The target is an outer membrane protein from Deinococcus, or possibly one domain of it. Its binding site combines helices, a strand and loops, with hydrophobic side chains set among polar ones. The binder is a 63-residue minibinder with two helices. All structures and binding effects here are model predictions, not experimental findings.

Target sequence: MKATKILPLAVIGALAFGTLAPQAQNTAQKMAYVDVQAVVKAHPQFGALDTLNKQAEAALKPTRDSITTIQNKGQNATAAERQQYDQLVKTYQTNAKTWEDRINAQNKPILESVNAAVATAAKAQGVTMVLDKNIAATSQLVIYADPSLDLTSAVTAQIKK

Starting binder: SMARLMQQYVKILIDELEERIKEIEEKIKKGDGGRRKELEKRLKLVKKVLKAYEDAYEELGKQ

In silico complex, binder last:
């Protein structure tokens, strides 16, 4: 495993919203839900991030297409094509990492803002754990259909401040 | 893509959940007997949440 260097743990206090809500005397575990994808899409900086992602795709596509073309030949690839494939993969990995670093740098302020807003909303409601609504819905975790436990609107309003 | 951003976000949460599990396990190991039963219940819950987020991480990576 080659460790990815950039650790978002620099925003620890806000990012652990599944576990960061204070435990109110451990007498009740109160859970809430946030549709994080919806909150991210509503973030004021999302447009710039979306543009950056599209630029990365356009930049990486030619190399990825060349790799796929050789892959599709399988055993019919020539020795020269197999050597070129190895070089194309190295070029793609280098370029993809450069774009990933740029995208992660743009992701970081959005994710910090979202986590801070989640922490604020959780504290205001006395919530001890916040789950992503879509992940909770697709897992074996129990979901209560109580709209007062859905903090998405409150978090969305907070990130716009 | 949105799938990539969400995968990165979920990875952050997985790392934080793993750190929280270590903290709970250390408290149980120290043997502060009055809270052991509560800590074990908390540990089970956090591990279930971790499993759900790990599954989501894999699913987002297929996109």
């Amino acid at each position: 495993m080659k460790a990815t260097k950039i650790l978002p743990l620099a925003v620890i206090g806000a990012l652990a919203f599944g576990t960061l809500a204070p435990q109110a005397q451990n007498t009740a575990q109160k859970m809430a839900y946030v549709d994080v994808q919806a909150v991210v899409k509503a973030h004021p900086q999302f447009g710039a991030l979306d543009t950056l992602n599209k630029q990365a795709e356009a930049a990486l596509k030619p190399t990825r297409d060349s790799i796929t073309t050789i892959q599709n030949k399988g055993q019919n690839a020539t020795a020269a094509e197999r050597q070129q494939y190895d070089q194309l993969v190295k070029t793609y990995q280098t370029n993809a990492k450069t774009w990933e670093d740029r995208i992660n740098a743009q992701n970081k302020p959005i994710l910090e803002s979202v986590n801070a807003a989640v922490a604020t909303a959780a504290k205001a409601q006395g919530v001890t754990m916040v789950l992503d609504k879509n992940i909770a819905a697709t897992s074996q975790l129990v979901i209560y259909a109580d709209p007062s436990l859905d903090l998405t609107s409150a978090v969305t309003a907070q990130i716009k401040k | 893509s949105m799938a990539r951003l969400m995968q990165q976000y979920v990875k952050i949460l997985i790392d934080e959940l793993e750190e929280r599990i270590k903290e709970i396990e250390e408290k149980i190991k120290k043997g502060d007997g009055g809270r052991r039963k509560e800590l074990e219940k908390r540990l089970k819950l956090v591990k279930k949440v971790l499993k759900a987020y790990e599954d989501a991480y894999e699913e987002l990576g297929k996109q």

Substitutions are always in the binder, and the residues they are said to touch belong to the target. Each mutant is made from, and compared with, the best design so far, initially the starting binder.

The first mutant combines Leu5 to Met, Gln8 to Ile and Ala56 to Ile. Leu5 packs against target Val40, Asn107 and Leu111, Gln8 hydrogen-bonds to Asn107, and Ala56 touches Ile135. True or false: these substitutions weaken binding.

Prediction: True, it becomes far weaker. The binder shifts, and although Met5 adds contacts with Leu49 and Ile110, Ile8 cannot keep the hydrogen bond. That loss may contribute, but no substitution is isolated.

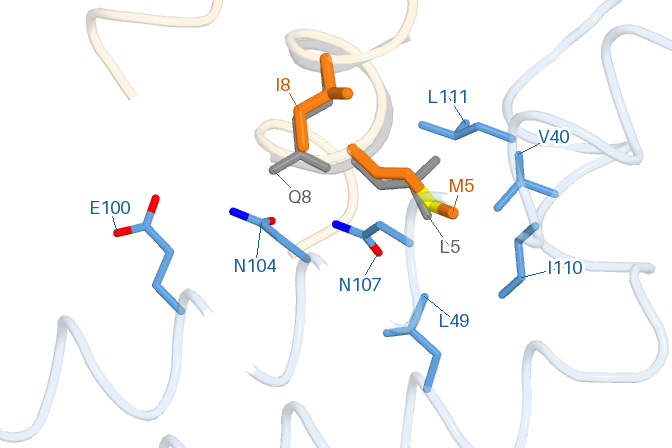
Leu5 to Met and Gln8 to Ile near target Val40, Asn107 and Leu111, with old side chains gray, new ones orange and target residues blue. Each close-up shows one of several predicted models, with close polar atoms joined by dashes; some don't hold up in repeat predictions, and the text doesn't count them.

Tyr9 rests against target Val36, Leu111 and Asn115, Val49 against Leu131, and Ala56 against Ile135. Does the binder bind better with Tyr9 to Trp, Val49 to Met and Ala56 to Ile?

Prediction: No, far worse. No reliable binding arrangement emerges. Enlarging three interface side chains at once may overcrowd the site.

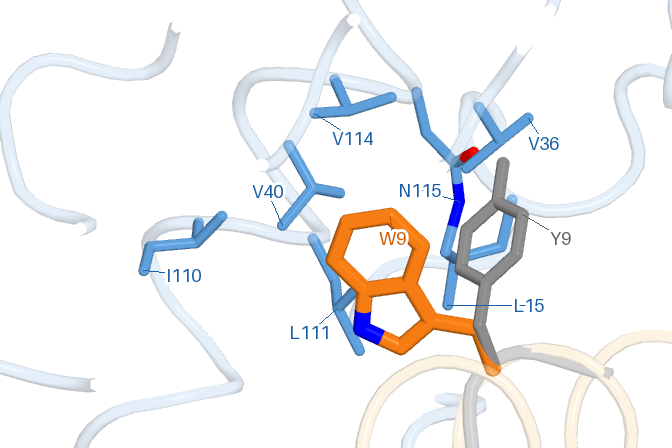
Tyr9 to Trp, overlaid on the earlier pose, near target Val36, Leu111 and Asn115.

Arg42, in the second helix, only grazes target Gln29. Is Arg42 to Tyr an upgrade?

Prediction: No, more of a sidegrade. The ring meets Gln25 in a shifted pose, but this contact apparently adds little. The starting binder stays.

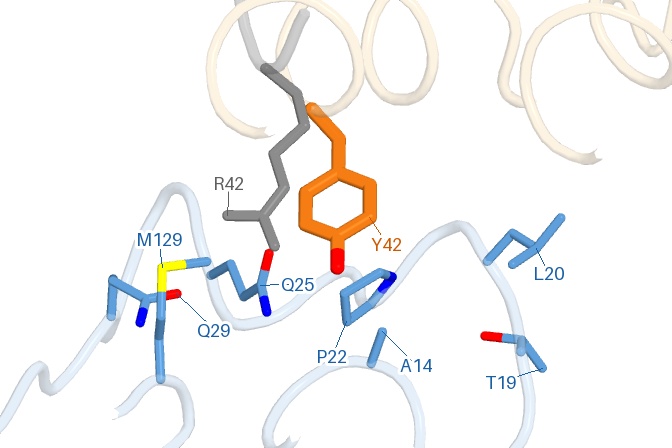
Arg42 to Tyr near target Gln25 and Gln29.

The binder's Ile12, in the first helix, brushes target Pro8 and Leu111. In short, what is the expected effect of Ile12 to Met?

Prediction: Enhanced binding, making this the best design so far. Met12 packs against Leu111, and the binder's Gln8 gains a hydrogen bond to the backbone of target Asn104. The longer, flexible side chain probably reaches a hydrophobic surface that branched isoleucine hardly can.

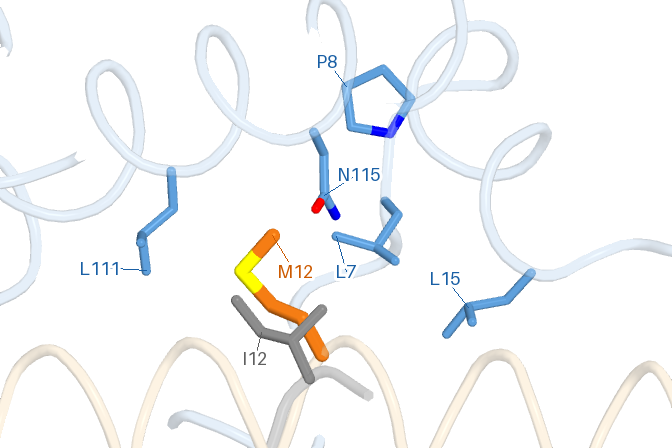
Ile12 to Met near target Pro8 and Leu111.

Ser1, at the binder's tip, hydrogen-bonds through its backbone to target Asn53. With Ser1 to Glu, is the mutant expected to keep, gain or lose binding?

Prediction: Likely to lose binding. Glu1 touches Asn53 without that bond and lies near Asp50, so repulsion between negative charges is a plausible cause.

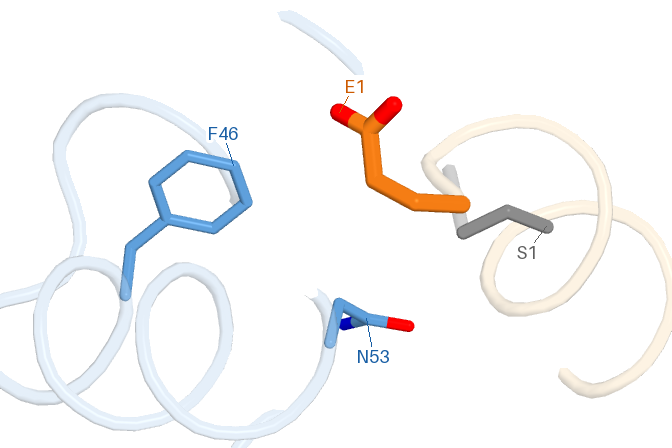
Ser1 to Glu near target Phe46 and Asn53.

Gln8 bonds to target Asn104 and Asn107, Met12 lies against Leu111, and Leu13 has no lasting partner. Is it favourable to combine Gln8 to Asn, Met12 to Ile and Leu13 to His?

Prediction: No, unfavourable. The pose moves, and His13 hydrogen-bonds to Asn115. However, the shorter Asn8 makes neither bond and position 12 leaves Leu111, losses that may outweigh the gain.

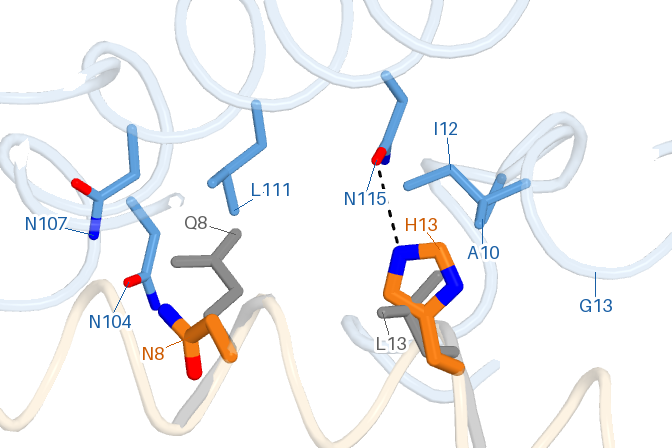
Gln8 to Asn and Leu13 to His near target Asn104, Asn107 and Asn115.

Next come Met6 to Glu, Leu45 to Glu and Tyr53 to Trp. Met6 contacts target Val36 and Gln37, and Leu45 contacts Gln29 and Met129. Tyr53 touches Ile135 and hydrogen-bonds to the Asp132 backbone. True or false: this mutant is a weaker binder.

Prediction: True, far weaker, with no dependable pose. Charges beside hydrophobic residues and removal of the tyrosine hydroxyl could each be responsible.

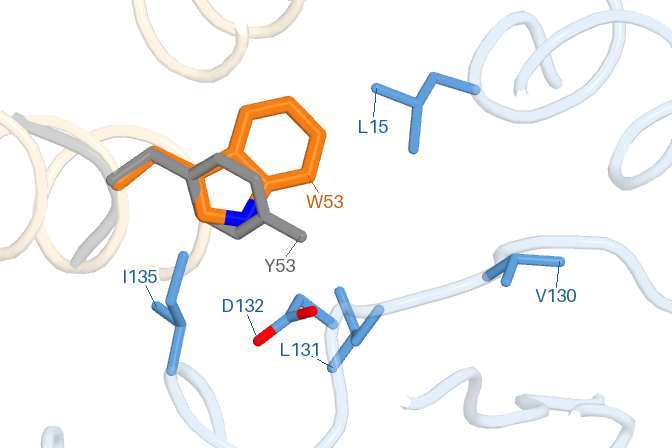
Tyr53 to Trp, overlaid on the earlier pose, near target Asp132 and Ile135.

Met2 nestles among target Gln37, Val40, Lys41 and Phe46. Asp15 has no regular contact, and Glu16 skims the target's Ile12. Do Met2 to Gly, Asp15 to Ser and Glu16 to Gln improve binding?

Prediction: No, it is far worse. Gln16 settles against target Ile12, but Gly2 holds nothing, and the displaced binder's Met12 leaves Leu111. Removing the methionine side chain at position 2 is the likeliest cause, though it is not tested alone.

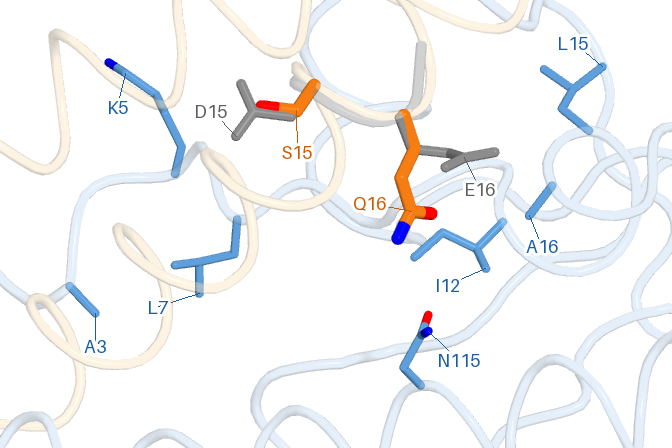
Glu16 to Gln and Asp15 to Ser near target Leu7, Ile12 and Leu15.

Arg4 lightly touches target Glu100 and nearby helix residues, Tyr9 spans Val36 and Leu111, and Leu45 meets Gln29 and Met129. Is the combination of Arg4 to Gln, Tyr9 to Leu and Leu45 to Tyr an upgrade?

Prediction: No, a large downgrade. Gln4 loses contact, Leu9 keeps only Val36, and Tyr45 only Met129. The shifted binder's Met12 also loses Leu111, suggesting that this hydrophobic patch is left poorly covered.

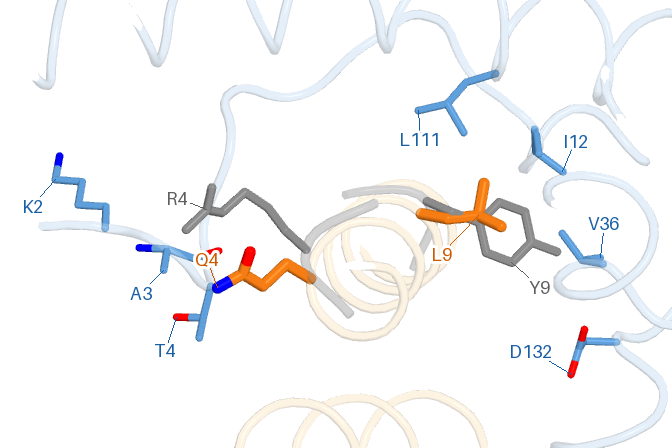
Tyr9 to Leu and Arg4 to Gln near target Val36, Leu111 and Asp132.

Leu5 and Met12 both lean on target Leu111, while Lys48 grazes Leu141. What effect is expected from Leu5 to Thr, Met12 to Arg and Lys48 to Leu?

Prediction: Greatly diminished binding. In an altered pose, Thr5 hydrogen-bonds to Asn107 but gives up Val40 and Leu111. Arg12 only skims the target, and Leu48 finds no partner. Polar side chains seem poor replacements around Leu111.

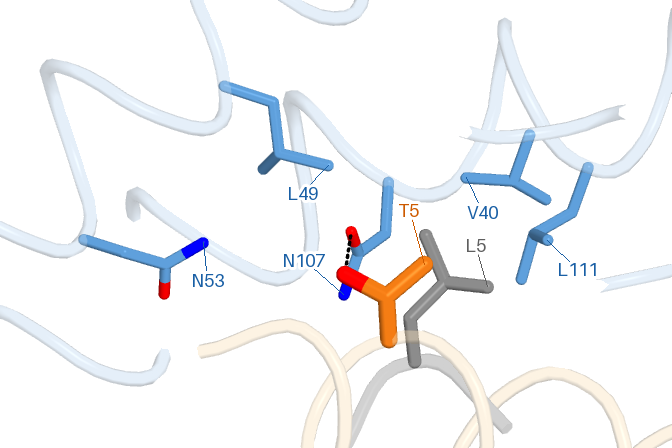
Leu5 to Thr near target Val40, Asn107 and Leu111.

Ser1 bonds to target Asn53, Arg4 lies near Glu100, and Glu38 makes no sustained contact. Will Ser1 to Glu, Arg4 to Glu and Glu38 to Leu keep, gain or lose binding?

Prediction: Likely to lose much binding. The binder shifts, Glu1 again sits near Asp50, and neither Glu4 nor Leu38 engages the target. The fall exceeds that with Glu1 alone, perhaps because target Glu100 disfavours an acid at position 4.

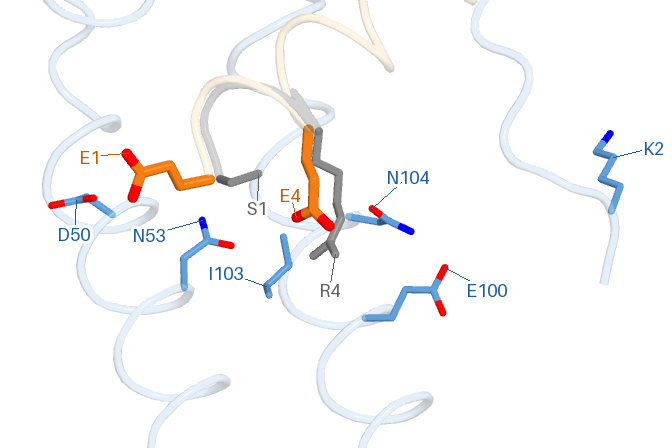
Ser1 to Glu and Arg4 to Glu near target Asp50, Asn53 and Glu100.

Met12 packs against target Leu111. Is Met12 to Tyr a favourable change?

Prediction: No, unfavourable. The pose changes and Tyr12 touches Leu7 instead. The rigid ring probably cannot fit against Leu111 as methionine does.

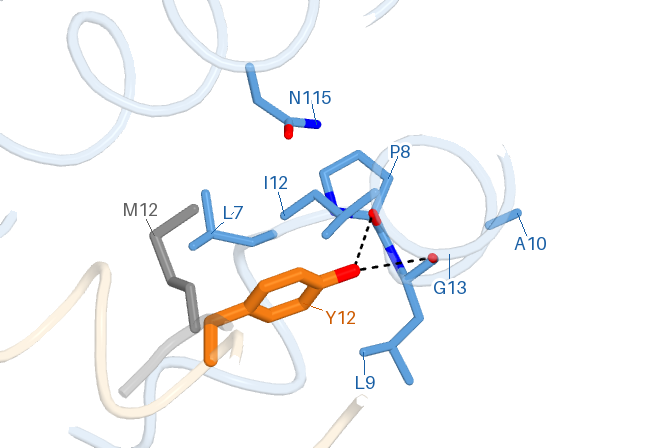
Met12 to Tyr near target Leu7, Pro8 and Asn115.

Gln7 and Glu38 have no stable partners, and Glu16 brushes the target's Ile12. True or false: Gln7 to Asn, Glu16 to Lys and Glu38 to Ser together weaken binding.

Prediction: True, it becomes weaker. Lys16 rests on target Ile12, Ser38 grazes Thr27, and the shifted binder's Ala52 loses Leu141. These contacts offer no clear explanation.

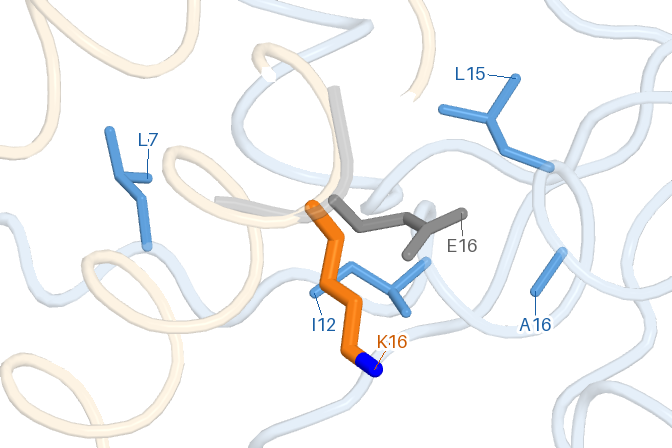
Glu16 to Lys near target Leu7, Ile12 and Leu15.

Lys27, in the first helix, makes no consistent contact. Does the binder bind better with Lys27 to Leu?

Prediction: No, about the same, and the substitution is not kept. Leu27 meets Phe17 in a target loop while the binder's Gln8 loses its bond to Asn104. The added hydrophobic contact brings no evident net benefit.

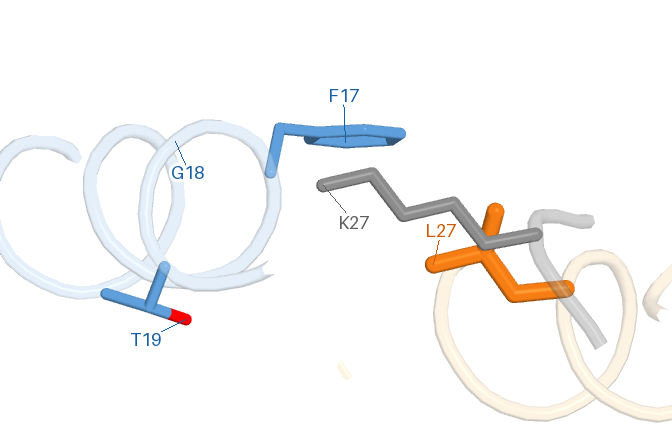
Lys27 to Leu near target Phe17, Gly18 and Thr19.

Leu5 sits among target Val40, Asn107 and Leu111. Is Leu5 to Ala an upgrade?

Prediction: No, a large downgrade. Ala5 loses Val40 and hardly reaches the other two. This lone substitution points to leucine's hydrophobic bulk as an anchor, since a methyl group probably leaves a gap.

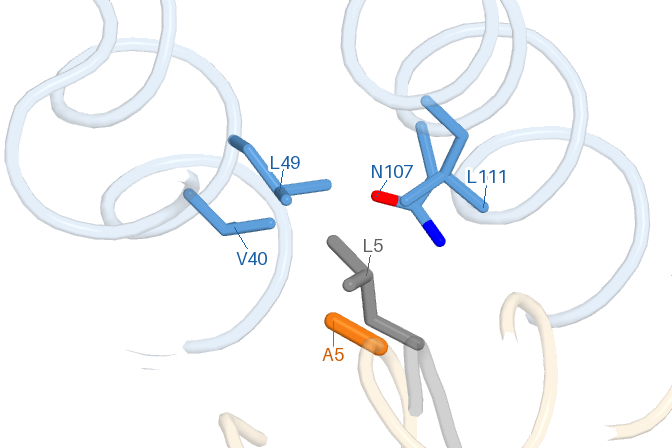
Leu5 to Ala near target Val40, Asn107 and Leu111.

Arg4 grazes target Glu100, Leu13 lacks a regular partner, and Lys48 brushes Leu141. Briefly, how are Arg4 to Lys, Leu13 to Gln and Lys48 to Arg expected to affect binding?

Prediction: They enhance it, and all three pass into the best design so far. Lys4 forms a salt bridge with Glu100, Gln13 hydrogen-bonds to Asn115, and Arg48 packs against Leu141. Each could help, but their shares are unknown. The binder's Gln8 loses its bond to Asn104, which therefore seems dispensable.

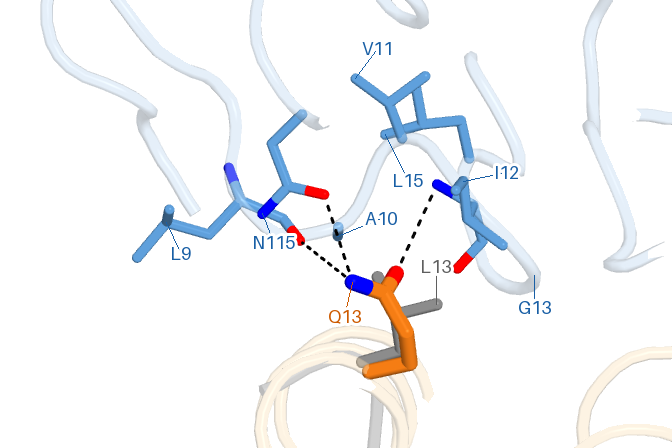
Leu13 to Gln near target Ile12, Leu15 and Asn115.

Gln8 still bonds to target Asn107, Glu16 now touches Ala10, and Tyr53 contacts Asp132 and Ile135. With Gln8 to Val, Glu16 to Asp and Tyr53 to Arg, is binding kept, gained or lost?

Prediction: Much is likely lost, and no trustworthy pose appears. Replacing two hydrogen-bonding residues together may be the reason.

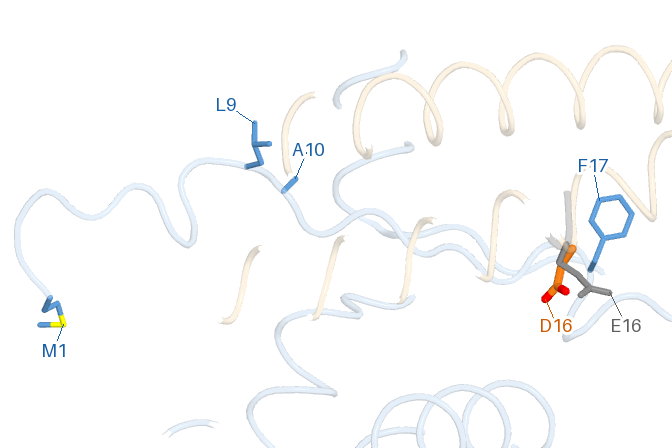
Glu16 to Asp near target Leu9, Ala10 and Phe17.

Met2 contacts target Gln37, Val40, Lys41 and Phe46, Val49 covers Leu131, and Ala56 meets Ile135. Are Met2 to Tyr, Val49 to Gly and Ala56 to Met favourable together?

Prediction: No, strongly unfavourable. The binder moves, and Met56 adds contacts with Leu7 and Pro8, but Tyr2 misses Val40 and Gly49 loses Leu131. Poorer hydrophobic packing and glycine's tendency to loosen a helix may both contribute.

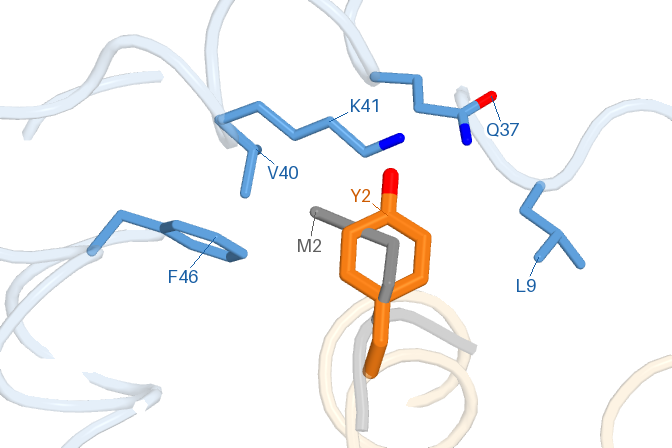
Met2 to Tyr near target Gln37, Val40, Lys41 and Phe46.

Glu16 touches target Ala10, Arg35 in the binder's loop has no lasting contact, and Leu45 meets Gln29 and Met129. True or false: Glu16 to Met, Arg35 to His and Leu45 to Ile weaken binding.

Prediction: False; binding barely shifts, and the substitutions are not kept. Met16 rests on Pro8, His35 grazes Leu20, and Ile45 loses contact. Either these positions matter little or their effects cancel.

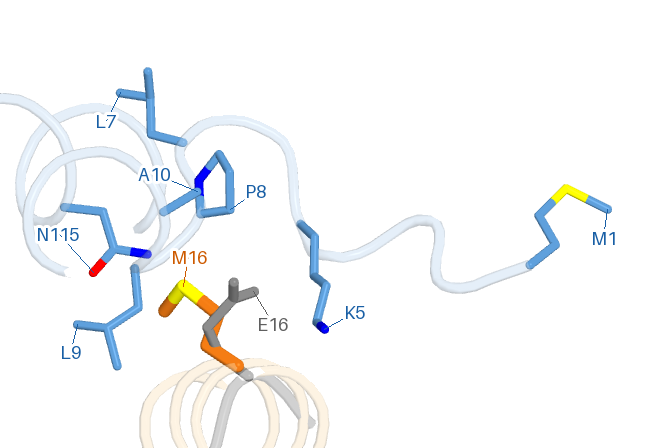
Glu16 to Met near target Pro8, Leu9 and Ala10.

The best design overall carries Arg4 to Lys, Ile12 to Met, Leu13 to Gln and Lys48 to Arg. It is predicted to bind far better than the starting binder, with a confidently modelled interface.

Final binder: SMAKLMQQYVKMQIDELEERIKEIEEKIKKGDGGRRKELEKRLKLVKRVLKAYEDAYEELGKQ

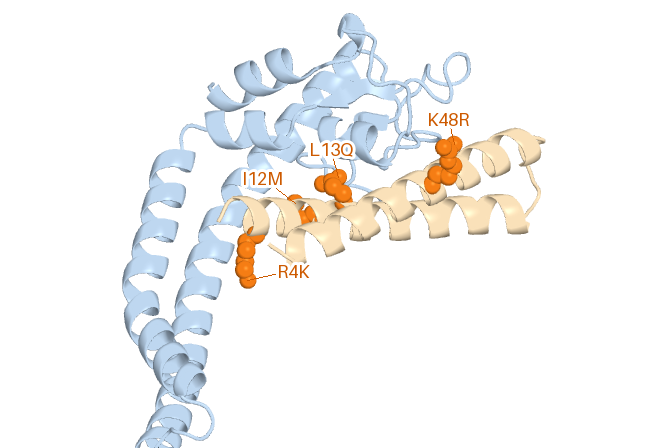
The final complex, with the target pale blue, the binder pale orange and side chains that differ from the start as orange spheres.

The predictions favor a first helix that covers target Val36, Val40 and Leu111 with well-fitted hydrophobic side chains. Single substitutions support Leu5 over alanine and flexible Met12 over isoleucine or tyrosine. Met2, Met6 and Tyr9 complete this face, though they are only ever changed alongside other residues.

Around that face, the predictions favor matched polar partners: Ser1 at target Asn53, positive Lys4 at Glu100, Gln8 at Asn107 and Gln13 at Asn115. On the second helix, combined mutants suggest keeping Val49 on Leu131, Tyr53 at Asp132 and Ile135, small Ala56 on Ile135, and Arg48 and Ala52 on Leu141.

The predictions disfavour an acid near target Asp50, and possibly near Glu100, as well as shrinking the hydrophobic anchors or enlarging several interface residues at once. Extra contacts from binder positions 27 and 42 bring no predicted gain.